A nanobody against a bacterial JAB domain-containing protein

The target, a bacterial JAB domain-containing protein or one domain of it: MEENAAIMEAVAETILALAKHSADSLLKELAVESETSNVIRATITLMEKFYPTYMRFRAHMNKITGPEVVYWACHDMLNLDREVIKVVSVGPKLNIVGIDMITMGILDCSICHPREVYRAAITRSAAGIVLVHNHPSGDCEPSEADRQMTAKIREAGEIIGIKMIDHIILSKGSLFSFKEDSVIDMVEMPAENE

The starting nanobody: QVQLVESGGGLVRPGGSLRLSCAASGSDIEEYIFGWYRQAPGKQRELVARIFPLGATRYADSVKGRFTISRDNAKNAVYLQMNSLKPEDTAVYYCNAAGKYDPDEDYWGQGTQVTVSS

In silico complex, binder last:
């Protein structure tokens, strides 16, 4: 685990350093042959493809120190066409101890009940949770129903003794954090023209 | 312990630009969330921008599109590029370092004055 994390960190730091040079900027500076420029462009394209996977892996190996870690740990939710709710269970040192899907598909408020959320957390021996769901629409602002659900889950956690640390709503390129009470813009690799 | 020292404030005409710098020292600087806050006379301190350890950002609506927060972990520095400055931006600007989900640690600089005036 630690050796794999160190290897993945080194690979990702290398990829990020290369990706800070856009394909066009690099090709302009290097004045390279067309065959070499194709290789550079293909390499940057591959790095863009792998970056979200690396960030997910890194998130699983690190403490959840903020909403960025949750975004990358649950990055797979961004491609779903339906609302999904997950619970990220954490230990006393904010280490991820489990990620559990609570709902998928057609939802109403009764499906995301505190008993389902906290059964997952209790099973994992969690010290706290982060509630996560996606908005397929691409707008991560919470609805009134989202706010009511959040309040209900937070209140239950206070009674049970498992704190709801945050609720994160995901969309591509951004998230809403209830603790921050704001949209947070994520860093993505720039798209290159092909 | 984290220590924060701001610089780059000054007097500028409306429409001008300034770049604020925050030098951070201490252990584990790269794990902190950094922010710029400002306080005008007679007003409460307000968030201007925050930058998270992996580069995610948040801006106050009043500065979005005009201000850019950035960080350089190699230099232990955080920057606020302020463009298209308005008289309403006049305030003391403070650098902040905090952990969002870690134990509440909250460190502040001394502040740097920014004045936007004809």
């Amino acid at each position: 685990m630690e050796e794999n994390a160190a290897i993945m960190e080194a690979v990702a730091e290398t990829i990020l350093a290369l990706a800070k040079h856009s394909a066009d900027s690099l090709l302009k500076e290097l004045a390279v042959e067309s065959e070499t420029s194709n290789v550079i462009r293909a390499t940057i394209t591959l790095m863009e493809k792998f970056y979200p996977t690396y960030m997910r892996f890194r998130a699983h190996m690190n403490k959840i120190t903020g909403p960025e870690v949750v975004y990358w740990a649950c990055h797979d939710m961004l491609n779903l066409d339906r609302e999904v709710i997950k619970v990220v269970s954490v230990g006393p040192k904010l280490n991820i101890v489990g990620i559990d899907m609570i709902t998928m598909g057609i939802l109403d408020c009764s499906i995301c009940h505190p008993r389902e959320v906290y059964r997952a957390a209790i099973t994992r021996s969690a010290a706290g949770i982060v509630l996560v769901h996606n908005h397929p629409s691409g707008d991560c602002e919470p609805s009134e129903a989202d706010r009511q659900m959040t309040a209900k889950i937070r209140e239950a956690g206070e009674i049970i003794g498992i704190k709801m640390i945050d609720h994160i709503i995901l969309s591509k390129g951004s998230l809403f954090s209830f603790k921050e009470d704001s949209v947070i813009d994520m860093v993505e690799m720039p798209a290159e023209n092909e | 312990q984290v220590q924060l020292v701001e610089s780059g404030g000054g007097l500028v005409r409306p429409g001008g630009s300034l770049r604020l710098s925050c030098a951070a020292s201490g252990s584990d600087i790269e794990e902190y969330i950094f922010g710029w806050y400002r306080q005008a006379p007679g007003k409460q301190r307000e968030l201007v921008a925050r930058i998270f350890p992996l580069g995610a950002t948040r801006y106050a609506d009043s500065v979005k599109g005009r201000f850019t927060i950035s960080r350089d972990n190699a230099k232990n520095a955080v920057y606020l590029q302020m463009n298209s400055l308005k008289p309403e931006d006049t305030a003391v600007y403070y650098c902040n370092a905090a952990g969002k989900y870690d134990p509440d640690e909250d460190y502040w600089g001394q502040g740097t004055q920014v004045t936007v005036s004809s």

All structures and binding effects here were computed, and none was measured. Residues are numbered sequentially along each chain, without an antibody numbering scheme.

The site combined a loop at target residues 64 to 66, the helical Pro67 and Glu68, the nearby Ile165 and Asp166, and a stretch from Lys179 to Met186. The nanobody's CDR2 lay against Glu68 and residues 180 to 186, while CDR3 reached toward Thr65 and Lys179. Mutations always refer to the nanobody, and the starting design served as the running best until displaced.

Trial 1 was Arg50Ile + Tyr101Leu. Arg50, in CDR2, formed a salt bridge with the target's Glu180. Tyr101, in CDR3, lay against target residues 64 to 67, Ile165 and Lys179, and hydrogen-bonded to Asp166. By the model, the variant was far less likely to bind. No reliable pose emerged. Losing the charge pair, the ring and its hydroxyl, or both could explain this.

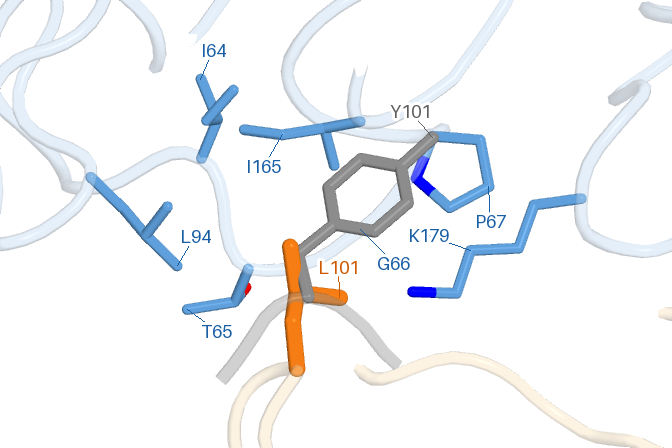
Tyr101Leu laid onto the earlier pose near Thr65, Pro67 and Ile165, with the old side chain gray, the new one orange and target residues blue. Here and below, any dashes link polar atoms that lie close in one sampled model; some don't hold up in repeat predictions, and the text doesn't count them.

Trial 2 made a single CDR2 mutation, Arg58Tyr. The arginine had a salt bridge to the target's Glu180 and a hydrogen bond to Ser182. Binding became less likely, by the model. Tyrosine only grazed the target's Val183, suggesting that this acidic, polar spot suited a long, positive side chain.

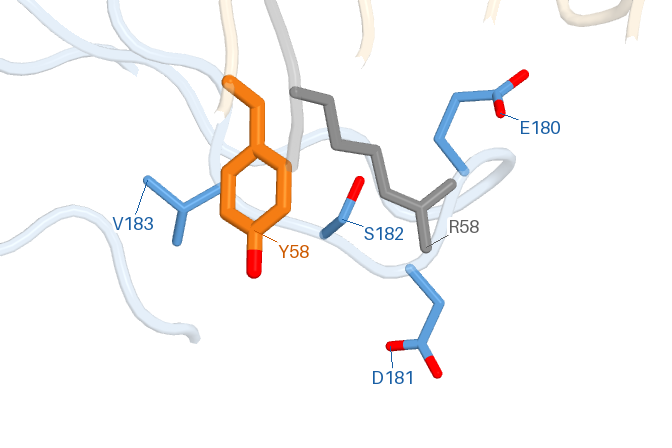
Arg58Tyr beside target Glu180, Ser182 and Val183.

Trial 3 paired Phe52Ile + Tyr101Leu. Phe52, in CDR2, rested on the target's Pro67, Glu68, Glu180 and Ile184, and Tyr101 on the Thr65 loop. The model made this variant far less likely to bind. Its placement was uncertain, perhaps because smaller aliphatic groups could not cover what the rings had.

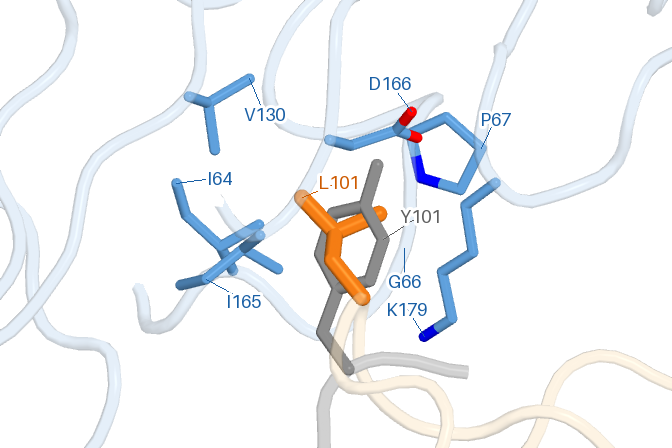
Tyr101Leu among target Ile64, Pro67, Ile165 and Asp166.

Trial 4 tried Phe52Pro + Leu54Ile, changing that same phenylalanine and a leucine that touched the target's Glu68 and bonded to it through its backbone. The predicted chance of binding fell steeply. Again there was no dependable pose. Proline and a beta-branched residue both restrict the backbone, and may have distorted CDR2.

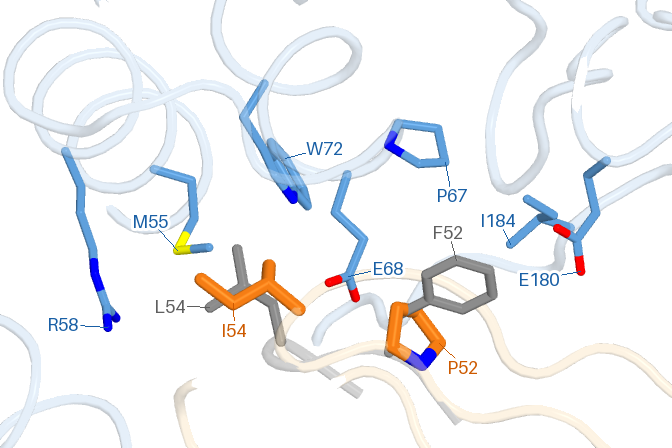
Phe52Pro + Leu54Ile laid onto the earlier pose near target Pro67, Glu68 and Ile184.

Trial 5 was Phe52Tyr + Lys100Val. Phe52 sat between the target's Pro67 and Glu180, and Lys100, in CDR3, touched Lys179 and formed a salt bridge with Glu180. This variant was more likely to bind, by the model, and became the running best. Tyr52 kept the packing on Pro67, Glu68 and Ile184 and hydrogen-bonded to Glu180. Val100 gave up the salt bridge but made a backbone bond with the target's Thr65. Either new bond may have helped.

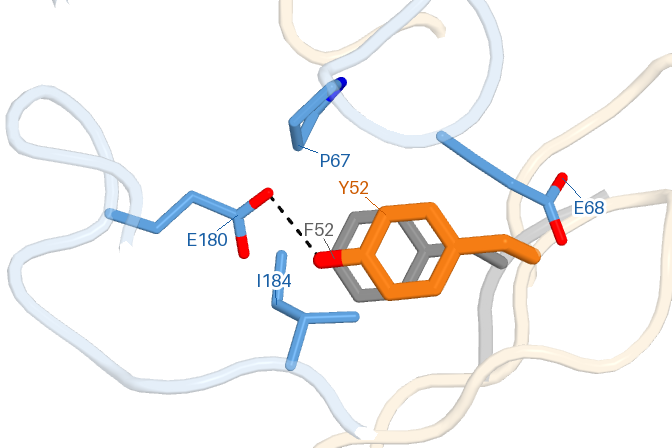
Phe52Tyr with target Pro67, Glu68, Glu180 and Ile184.

Trial 6, Ala56Gly, removed a methyl group from a CDR2 residue that touched the target's Glu68 and Met186. The model judged binding less likely. The backbone bond to Glu68 survived but the packing vanished, so even this small side chain seemed to fill useful space, or to steady the loop.

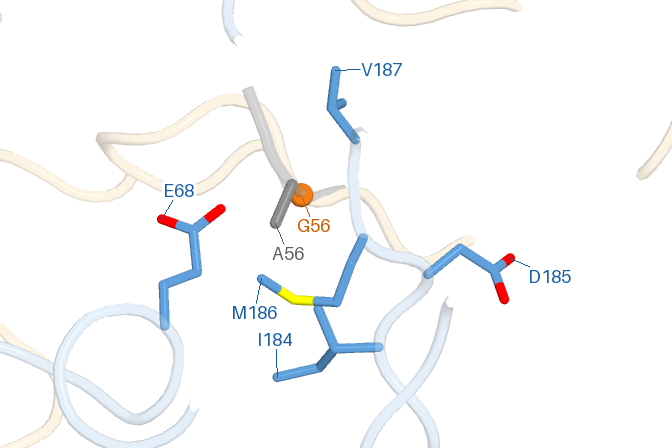
Ala56Gly near target Glu68 and Met186.

Trial 7 combined Pro53Lys + Leu54His in CDR2. Pro53 only brushed the target's Glu68, while Leu54 touched Met55 and Glu68. By the model, binding was much less likely. Lys53 formed a salt bridge with Glu68 and His54 met Ile184, but the nanobody shifted. Tyr52 left Pro67 and Glu68, and Arg50 lost its salt bridge, which probably outweighed the new contacts.

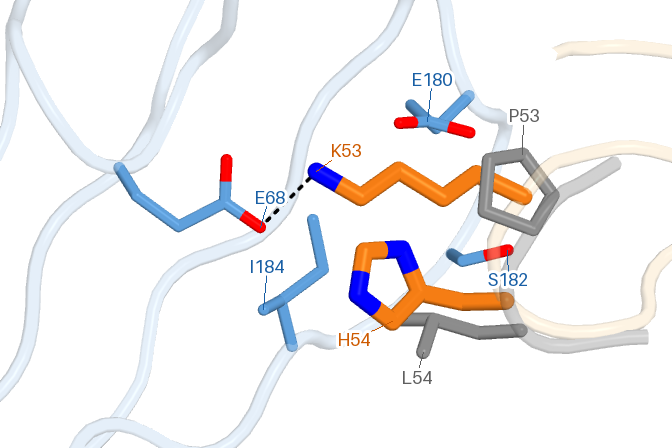
Pro53Lys + Leu54His, with the old binder laid onto the new pose, near target Glu68, Glu180 and Ile184.

Trial 8 moved to CDR1 with Glu31Tyr + Ile33Ala. Both original residues skimmed the target's Thr65, and Ile33 also Gly66. The pair was predicted to be more likely to bind and joined the running best. Tyr31 still only skimmed Thr65, Ala33 made no lasting contact, and CDR3 lost its backbone bonds to Thr65. The contacts did not explain the gain.

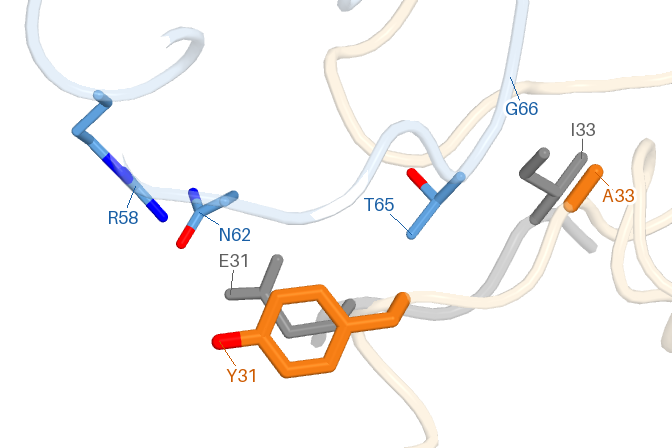
Glu31Tyr + Ile33Ala near target Asn62, Thr65 and Gly66.

Trial 9 was Gly99Ile, at a CDR3 position with no consistent target contact. Binding was more likely, by the model, and the mutation was carried forward. Ile99 settled against the target's Thr65, and Val100 and Tyr101 regained their backbone bonds to it. Replacing flexible glycine plausibly added packing and held the loop in register. In this running best, Tyr31 and Pro53 also rested on the target's His60.

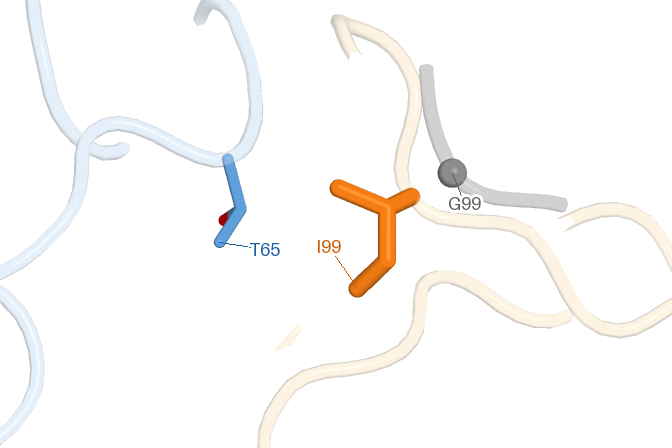
Gly99Ile beside target Thr65.

Trial 10 tested Tyr31Phe + Tyr101Ser. Tyr31 lay on His60, and Tyr101 spanned the target's Thr65 loop, Leu94, Ile165 and Asp166. The model rated the variant less likely to bind. Phe31 kept its contact. Ser101 hydrogen-bonded to the loop's backbone but no longer reached Pro67, Ile165, Asp166 or Lys179, the likelier source of the loss.

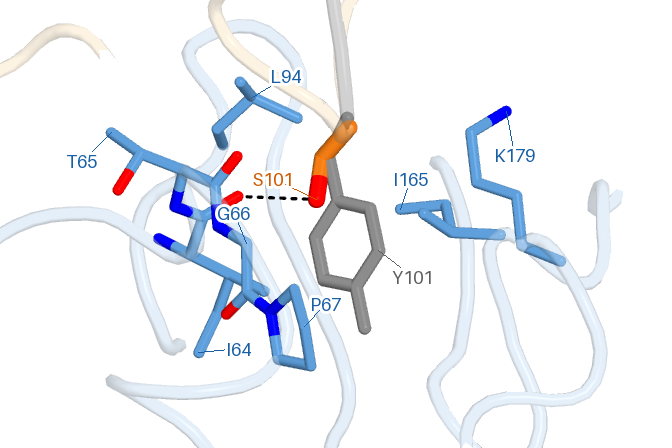
Tyr101Ser among target Ile64, Thr65, Gly66 and Leu94.

Trial 11, Tyr31Leu + Pro53Ser, replaced those residues resting on the target's His60. The variant was about as likely to bind, by the model, and the running best stayed. Leu31 grazed Thr65, and Ser53 made a backbone bond to Glu68. Either the His60 contacts mattered little or the new bond made up for them.

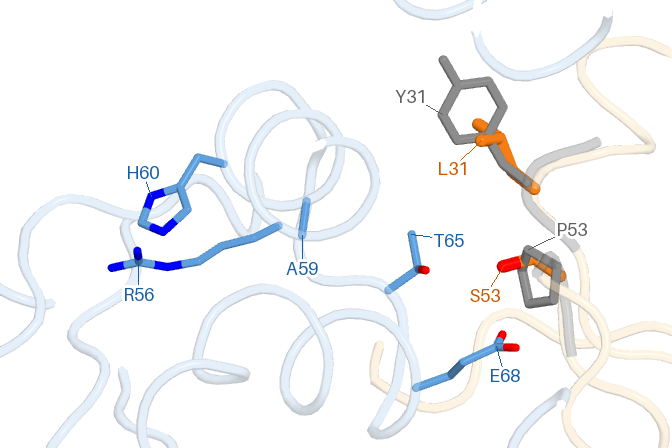
Tyr31Leu + Pro53Ser near target His60, Thr65 and Glu68.

Trial 12 was Glu30Trp + Tyr52Asn. Glu30, in CDR1, hardly touched the target's His60, while Tyr52 packed between Pro67 and Ile184 and bonded to Glu180. Binding became far less likely in the model. Trp30 found the target's Met55 and Arg56, but Asn52 made only glancing contact, and nanobody residues 54 to 56 lost their backbone bonds to Glu68. The ring may have been supporting that turn.

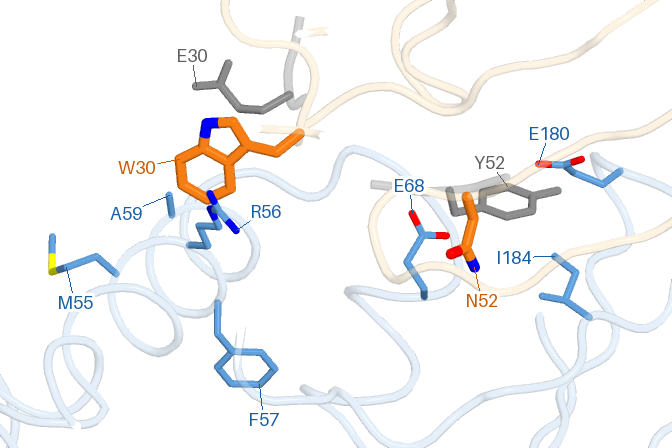
Glu30Trp + Tyr52Asn near target Met55, Arg56, Glu68 and Ile184.

Trial 13 tried Glu30Ser + Tyr101Gln, changing the glutamate at the edge of His60 and the tyrosine bonded to the target's Asp166. The model found this far less likely to bind. Ser30 had no stable contact. Gln101 bonded to Lys179 but lost Asp166, Gly66, Pro67 and Leu94, so a flexible amide appeared a poor substitute for the ring.

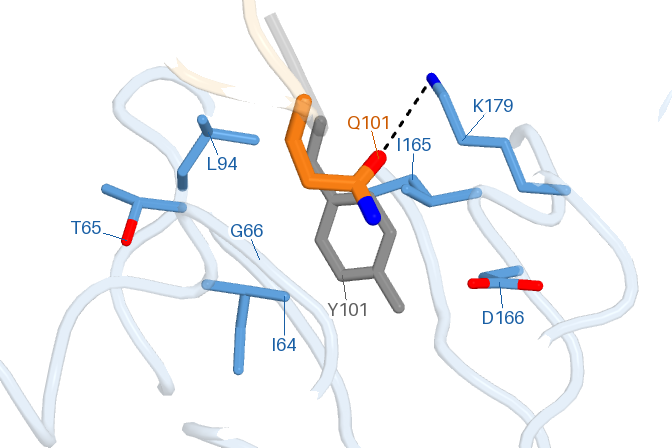
Tyr101Gln among target Thr65, Ile165, Asp166 and Lys179.

Trial 14 made Tyr52Ile alone, replacing the ring that touched the target's Pro67, Glu68, Glu180 and Ile184. By the model, the variant was much less likely to bind. Isoleucine retained only Ile184, and the backbone bonds from residues 54 to 56 to Glu68 disappeared again. Hydrophobicity was apparently not enough without the ring's flat shape and reach.

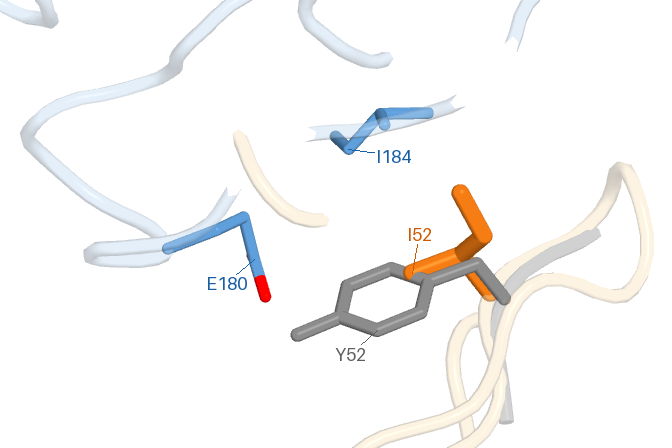
Tyr52Ile, with the old binder laid onto the new pose, near target Glu180 and Ile184.

Trial 15 was Arg50Leu + Tyr101Trp, at the residues bonded to the target's Glu180 and Asp166 respectively. Predicted binding was far less likely. Leu50 made no lasting contact. Trp101 reached further, to the target's Val70 and Val130, but lacked the hydrogen bond to Asp166. The extra packing seemed unable to repay the lost polar interactions, though the two mutations could not be separated.

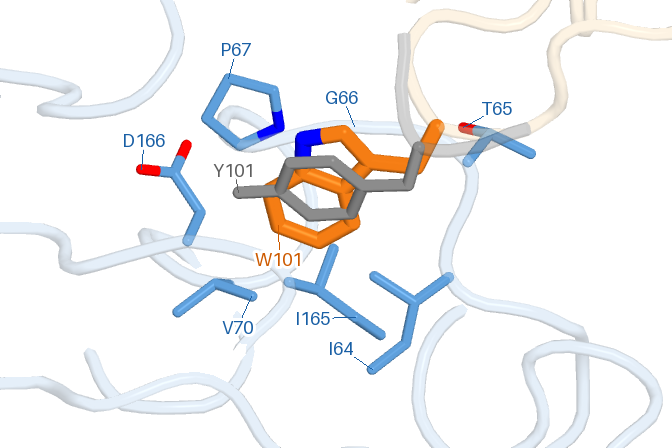
Tyr101Trp among target Pro67, Val70, Ile165 and Asp166.

Trial 16 paired Tyr31Met + Ile99Asp. Tyr31 touched the target's His60, and Ile99 its Thr65. The variant was less likely to bind, by the model. Met31 only brushed Thr65, while Asp99 kept contact with Thr65 and formed a salt bridge with the target's Lys63. Placing a charge against the loop may have cost more than the bridge returned, though Met31 could also have contributed.

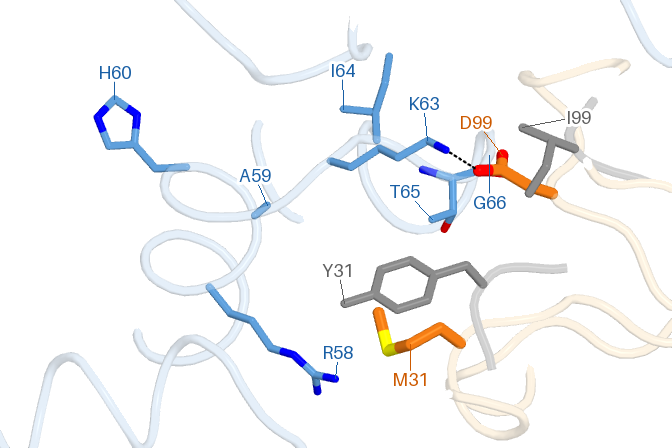
Tyr31Met + Ile99Asp near target His60, Lys63 and Thr65.

The overall best came from trial 9 and carried Glu31Tyr + Ile33Ala + Phe52Tyr + Gly99Ile + Lys100Val. By the model, it was far more likely to bind than the start, and its interface was confidently predicted.

Its sequence: QVQLVESGGGLVRPGGSLRLSCAASGSDIEYYAFGWYRQAPGKQRELVARIYPLGATRYADSVKGRFTISRDNAKNAVYLQMNSLKPEDTAVYYCNAAIVYDPDEDYWGQGTQVTVSS

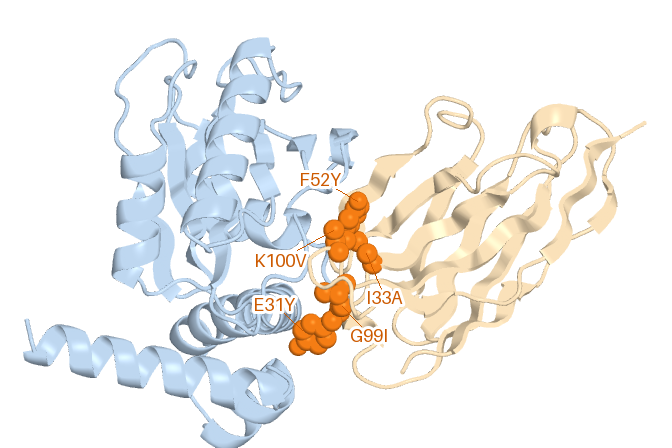
The whole final complex, with the target pale blue, the binder pale orange and side chains that differ from the start as orange spheres.

For this target, the predictions favored tyrosines at nanobody positions 52 and 101, each combining broad packing with a hydrogen bond, to Glu180 and Asp166 respectively. They favored arginines at 50 and 58 facing Glu180, although only 58 was changed alone. They also favored a CDR2 turn offering its backbone to Glu68, with alanine over glycine at 56, and hydrophobic Ile99 and Val100 along the Thr65 loop. Positions 31 and 53 looked more tolerant, at least of leucine and serine together. The changes to avoid were removing the ring at 52, replacing Tyr101 or either arginine, and gaining a salt bridge at the expense of established packing.